# Edits to a minibinder against RecX

The target is the bacterial regulatory protein RecX.

Target sequence: MLDDCEASGFINDKRYAELLVRSNIARGHGPIRIRQAIAQKGLTKDCIEAALIATDYDWFELAKAKAKAKAIKKYGVPKVTEVKGSQSRELIAKEKAKRVRFLLSQGFSYEQVIYALDYDPLEDNDD

Starting binder sequence: SSDDDEDEIEQYVKDLIRILENNGNDDAVAKVRAAVEIRKSGDAEAAEEAIDILAKVYQDLLQNGGDEEALDAVAILMVLFILSQ

The two are predicted to dock like this:
Amino acid sequence: MLDDCEASGFINDKRYAELLVRSNIARGHGPIRIRQAIAQKGLTKDCIEAALIATDYDWFELAKAKAKAKAIKKYGVPKVTEVKGSQSRELIAKEKAKRVRFLLSQGFSYEQVIYALDYDPLEDNDD
Amino acid sequence: SSDDDEDEIEQYVKDLIRILENNGNDDAVAKVRAAVEIRKSGDAEAAEEAIDILAKVYQDLLQNGGDEEALDAVAILMVLFILSQ
């Protein structure tokens, strides 16, 4: 009932929720963390969801961009590492788990994290 | 995947459960066991459900101040499930 927020003087709540979404996006937070942050301000679930719809962010691309920026900042230009055998599977899993932990801590869903895990830093240099 | 891959996953499951039991987190243990059982069917929907359960365990640990070892172990198991699909 989006109109209920506007009809009862909740117009300020709608605007406030949208500002909180945009502020949290600028900090690199995903939708789970944003919902929690806005809920702590006492805004209703319907108001929060309307704000997420109205601001219309692509969470999958935001997760991917966040993972890319973190890898560059922490490790410099990303390296393609080829590791052989069963030891390589464990090493790959541990490295990917660091990225999973980072993105989950920022409040992205597992589907968004999986999408971001397919990031290949070298594909961004295809010029 | 190979029998060696499934043996590795089984060892990580045992390690994760041990960490969670030592922390007294019986709810997380139950969820990890459920995710492992669901994954056994081998179909893609079950694998996605199992990974979703582990993601929820991770979020619960994160919000409740779970230790770093538990958070690492859950994240590694999630990736092992993803890589085994």

All structures here are computed, so every effect on binding is a prediction rather than a measurement.

## Trial 1

The D5E/V79A variant is modeled first, and it appears to impair binding. In the starting binder, Asp5 forms a salt bridge with target Arg89, and Val79 lies against target Ala93, Lys96 and Ala97. The variant cannot be placed reliably on RecX, so neither edit can be singled out, and both are set aside.

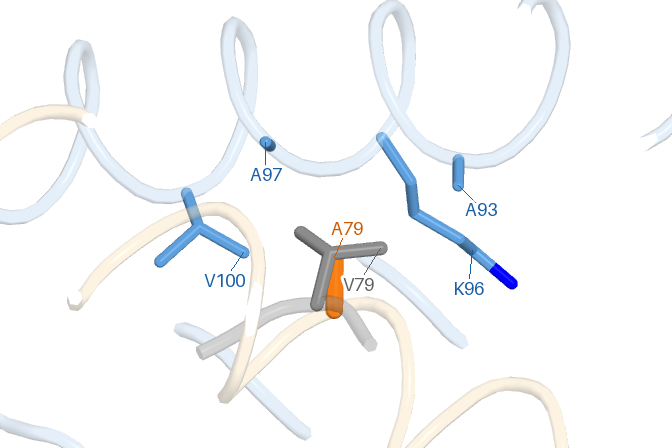
V79A near target Ala93, Lys96, Ala97 and Val100, with the old side chain gray, the new one orange and the target blue. The close-ups each come from a single predicted structure, whose polar contacts are dashed; some don't hold up in repeat predictions, and the text doesn't count them.

## Trial 2

I51L/V79W, applied to the starting design, yields a looser predicted binder. Binder Ile51 originally rests against target Tyr110, but the variant's position is too uncertain to assign new contacts. Tryptophan may be too bulky where binder Val79 meets the target helix. The starting design is retained.

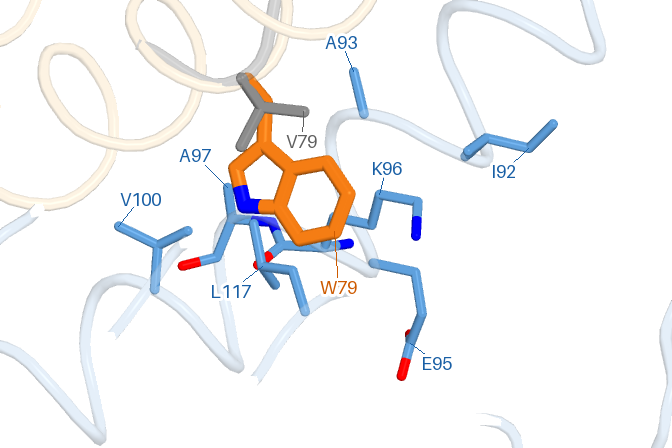
V79W laid onto the earlier design's pose, near target Ala93, Lys96, Ala97 and Val100.

## Trial 3

E48H/Y58F is predicted to enhance affinity. Binder Phe58 gives up the tyrosine's hydrogen bonds to target Arg101 but still lies against that residue and Leu104, suggesting that the ring matters more than the hydroxyl. Binder His48, like the glutamate before it, only grazes target Tyr110. The contacts do not explain the gain, and the pair becomes the best design so far.

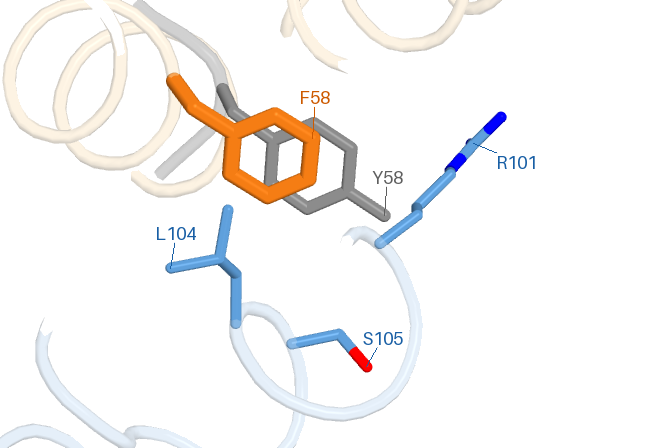
Y58F beside target Arg101, Leu104 and Ser105.

## Trial 4

The Y12W/Q59N variant is expected to bind less tightly than the best design so far. Binder Tyr12 hydrogen-bonds to target Glu90, whereas tryptophan finds no lasting partner. Binder Gln59 hydrogen-bonds to the backbone of target Leu104, which the shorter asparagine hardly reaches. Either loss could contribute, and neither edit is kept.

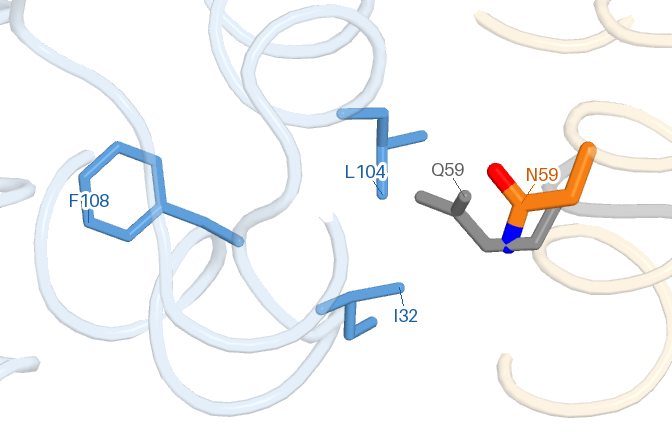
Q59N near target Ile32, Leu104 and Phe108.

## Trial 5

The A55L/L71I variant shows poorer predicted binding and is dropped. Beforehand, binder Ala55 sits against target Tyr110 and binder Leu71 against target Arg101; afterward, the modeled arrangement is unreliable. Leucine could crowd the alanine's site, or the β-branched isoleucine could suit its helix less well.

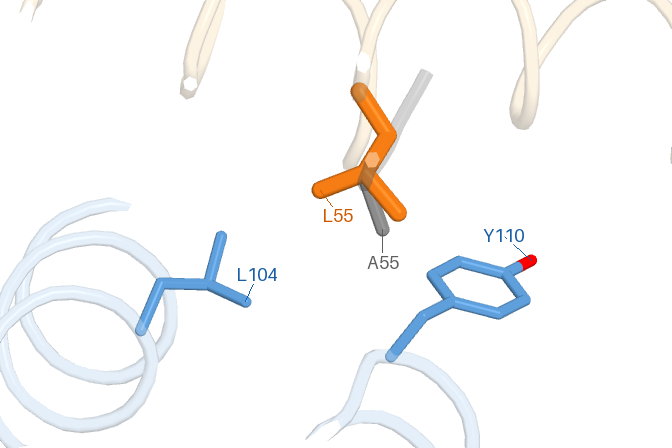
A55L beside target Leu104 and Tyr110.

## Trial 6

Modeling I51M/D72Q leaves binding apparently unaffected. Binder Met51 maintains the contact with target Tyr110, and binder Gln72 replaces a salt bridge to target Arg101 with a hydrogen bond. Binder Leu71 and Met78 lose touch with target Arg101 and Val100, respectively. A neutral polar partner for the arginine seems tolerable here, but the edits are not adopted.

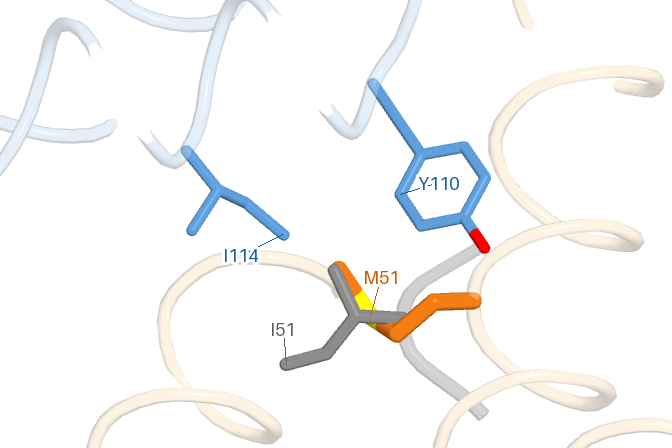
I51M near target Tyr110 and Ile114.

## Trial 7

A47F/I51L yields a much tighter predicted binder and becomes the best design so far. Binder Leu51 meets target Tyr110 as isoleucine did, binder residue 47 makes no consistent target contact before or after, and binder Met78 loses target Val100. These contacts leave the large gain unexplained. The earlier setback with I51L may therefore reflect its partner, V79W.

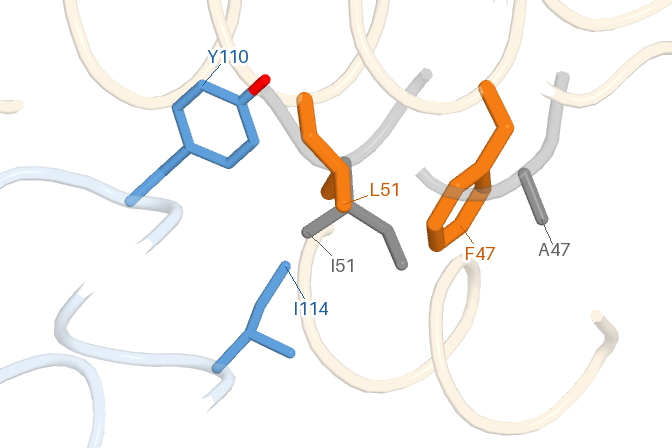
A47F and I51L near target Tyr110 and Ile114.

## Trial 8

L62T/A75Y is predicted to reduce affinity sharply and is discarded. In the best design so far, binder Leu62 contacts target Ser105, and binder Ala75 nestles among target Ala97, Val100 and Arg101. The variant has no dependable placement. Tyrosine plausibly overfills the alanine's space, although the threonine may also contribute.

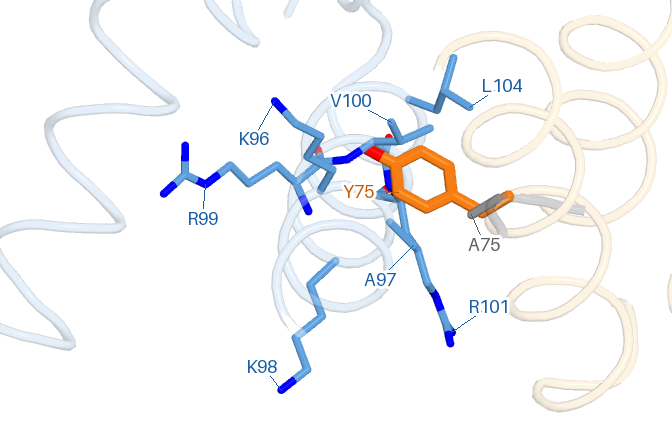
A75Y laid onto the earlier design's pose, near target Ala97, Val100, Arg101 and Leu104.

## Trial 9

The H48R/L83E variant is expected to bind less tightly and is not kept. Binder His48 by now lies against target Tyr110 and shares a backbone hydrogen bond with it; arginine merely brushes it. Binder Glu83 trades leucine's packing against target Ala93 and Lys96 for a salt bridge to that lysine, while binder Ala55 gains contact with target Tyr110. The new charge pair apparently does not repay the lost interactions.

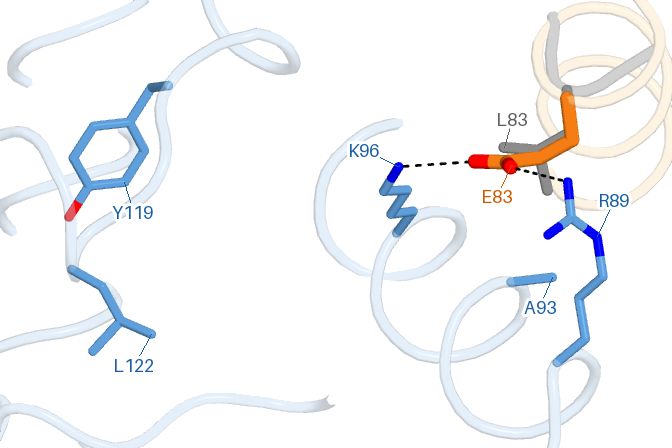
L83E near target Arg89, Ala93 and Lys96.

## Trial 10

The E68L/A75V variant shows far poorer predicted binding and is set aside. Leucine at binder position 68 abolishes a salt bridge to target Arg101. Binder Val75 keeps the alanine's neighbors, but binder Asp72 and Ile76 lose their packing against target Arg101 and Ala97, respectively. The missing charge could be responsible, as could valine wedging the helices apart.

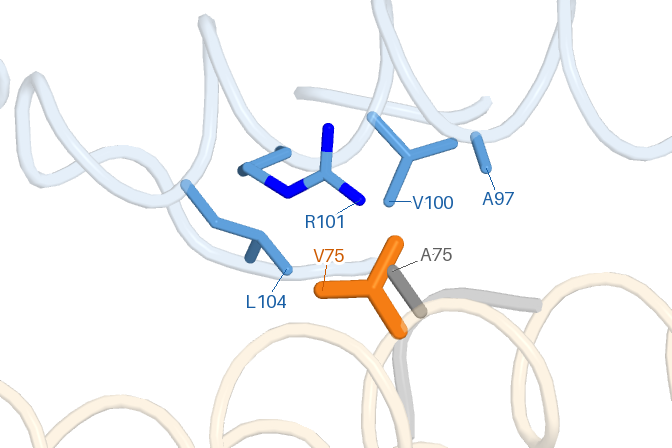
A75V among target Ala97, Val100, Arg101 and Leu104.

## Trial 11

When A44R/V79A is modeled, it appears to enhance binding, and it becomes the best design so far. Binder residue 44 stays clear of the target. Binder Ala79 retains target Lys96 and Ala97 but releases Ala93 and Val100. Meanwhile, binder Phe47, Met78 and Leu83 gain target Ile114, Val100 and Ile92, respectively. The smaller side chain may let the surrounding hydrophobic residues settle closer. V79A fared differently in trial 1, so its partner edit or the background probably matters.

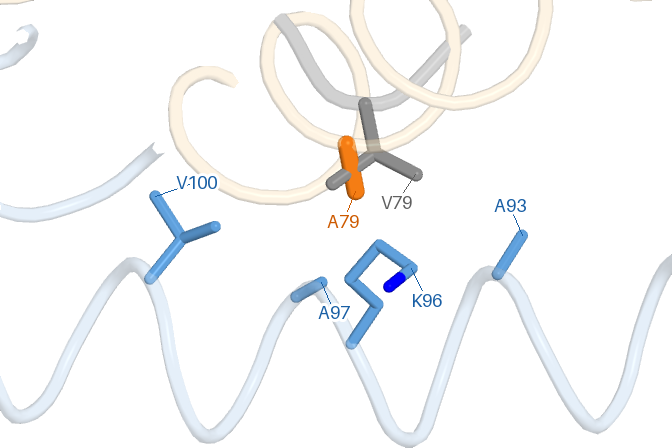
V79A beside target Ala93, Lys96, Ala97 and Val100.

## Trial 12

L62R/L83M yields a binder predicted to match the best design so far, which stays in place. Binder Arg62 still meets target Ser105. Binder Met83 keeps target Ile92, Ala93 and Lys96 and extends to Arg89, while binder Asp72 loses its packing against target Arg101. Methionine seems an adequate hydrophobic substitute for leucine.

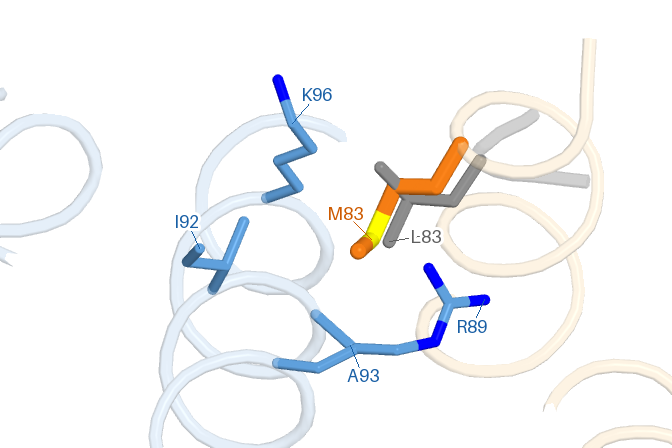
L83M among target Arg89, Ile92, Ala93 and Lys96.

## Trial 13

A55M/I82L is predicted to reduce affinity greatly and is not carried forward. Beforehand, binder Ala55 lightly touches target Leu104 and Tyr110, and binder Ile82 rests against target Ile114. The variant's placement is uncertain. Crowding by methionine would fit the result with A55L, but the altered branching at position 82 could also matter.

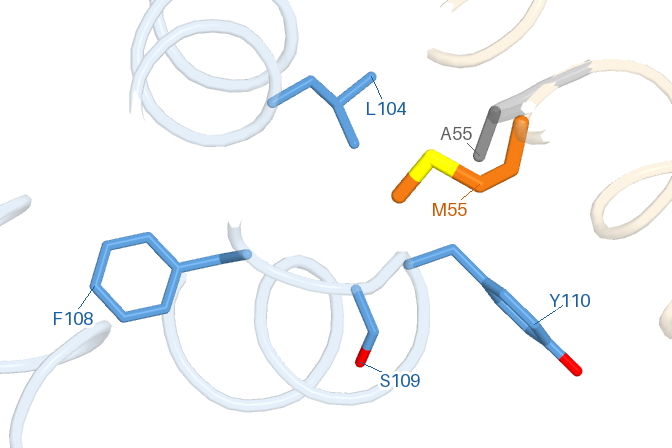
A55M near target Leu104, Phe108, Ser109 and Tyr110.

## Trial 14

The A55M/Q63G variant is expected to bind less tightly and is dropped. Binder Met55 now reaches target Ile32, Leu104, Ser109 and Tyr110, while glycine removes binder Gln63's faint contact with target Gln36. Broader contact need not mean a better fit: methionine may strain this site, and glycine may destabilize the binder helix.

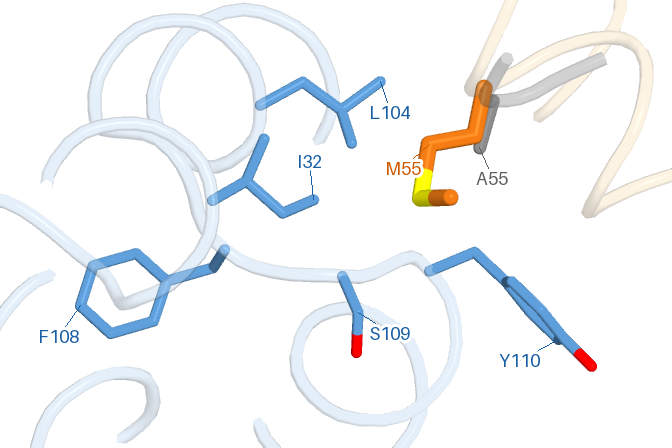
A55M among target Ile32, Leu104, Ser109 and Tyr110.

## Trial 15

The M78L/A79Q variant shows far poorer predicted binding and is discarded. Binder Leu78 keeps target Val100 but loses Leu104. Binder Gln79 adds target Val100, and binder Phe58 gains target Ser105. However, binder Asp5, Phe47 and Ala75 lose packing against target Arg89, Ile114 and Ala97, respectively. Such scattered changes suggest that the binder shifts, perhaps to accommodate glutamine.

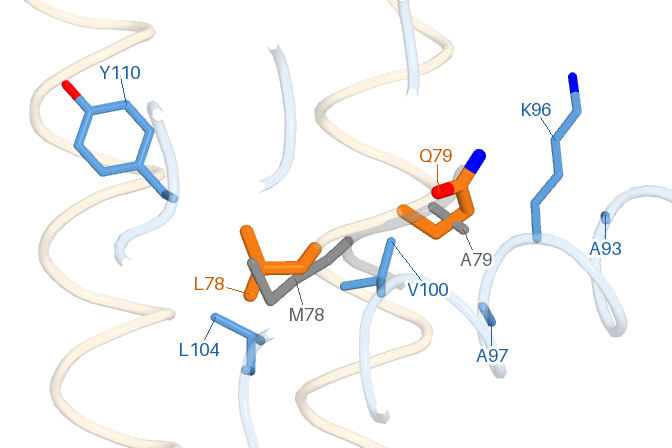
M78L and A79Q near target Lys96, Ala97, Val100 and Leu104.

## Trial 16

Modeling Q63N/I82M leaves binding apparently unchanged, and the best design so far stands. Binder Asn63 skims target Gln36 as glutamine did. Binder Met82 exchanges target Ile114 for Lys96 and Val100, and binder Phe47 also loses that isoleucine. The new packing may roughly offset the old.

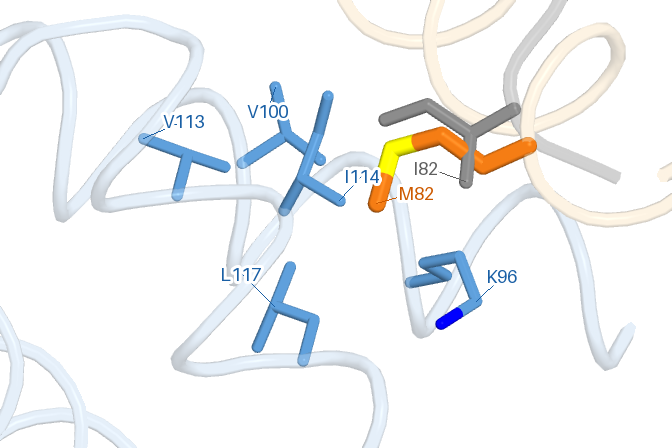
I82M near target Lys96, Val100 and Ile114.

## Trial 17

E8A/Y12Q yields about the same predicted affinity as the best design so far and is not adopted. Binder Ala8 forfeits a salt bridge to target Arg89, and binder Gln12 loses the tyrosine's glancing contacts with target Glu90 and Lys94. These interactions appear to contribute little.

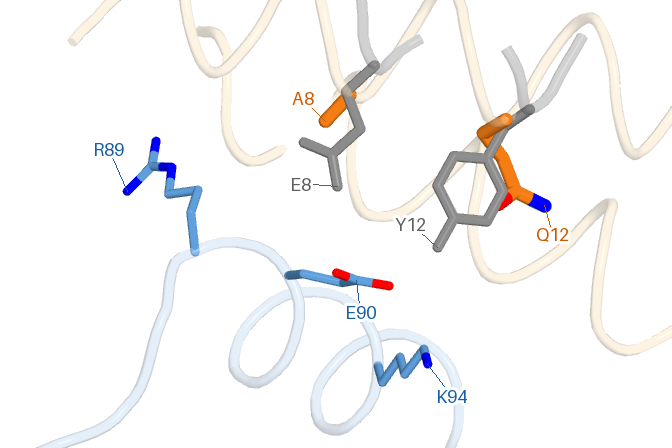
E8A and Y12Q near target Arg89, Glu90 and Lys94.

## Final design

The best design overall comes from trial 11 and carries A44R/A47F/E48H/I51L/Y58F/V79A. It is predicted to bind far better than the starting design, with a confidently modeled interface.

Final binder sequence: SSDDDEDEIEQYVKDLIRILENNGNDDAVAKVRAAVEIRKSGDREAFHEALDILAKVFQDLLQNGGDEEALDAVAILMALFILSQ

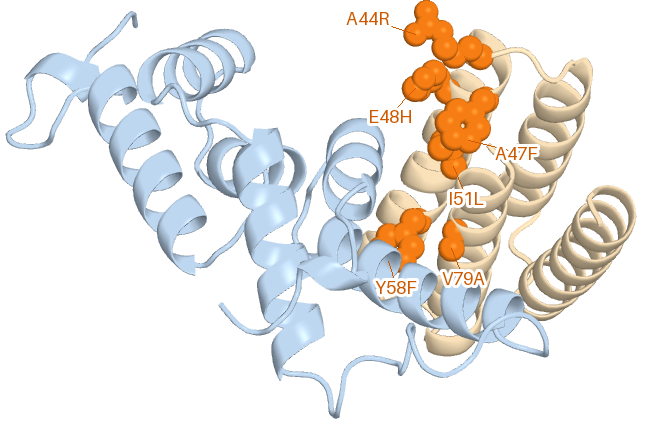
The final complex, with the target pale blue, the binder pale orange and side chains that differ from the start as orange spheres.

## What the predictions favor against RecX

The predictions favor a largely hydrophobic face on the binder's third and fourth helices, although paired edits make each single-position preference an inference. Binder Phe47, His48, Leu51 and Ile82 cover target Tyr110 and Ile114. Binder Phe58 and Met78 meet target Leu104, and leucine or methionine at binder position 83 suits target Ile92, Ala93 and Lys96.

Polar contacts complement this packing. Binder Glu68 and Asp72 pair with target Arg101, with glutamine apparently tolerated at 72, and binder Gln59 reaches the backbone of target Leu104. Binder Asp5 and Glu8 pair with target Arg89, though the latter seems dispensable.

Alanine is favored at binder positions 55, 75 and 79, where the helices approach the target closely. Every variant that enlarges one of these beyond its starting size is predicted to bind worse. The predictions also argue against removing the charge at binder position 68, shortening binder Gln59, or trading hydrophobic packing at binder position 83 for a salt bridge.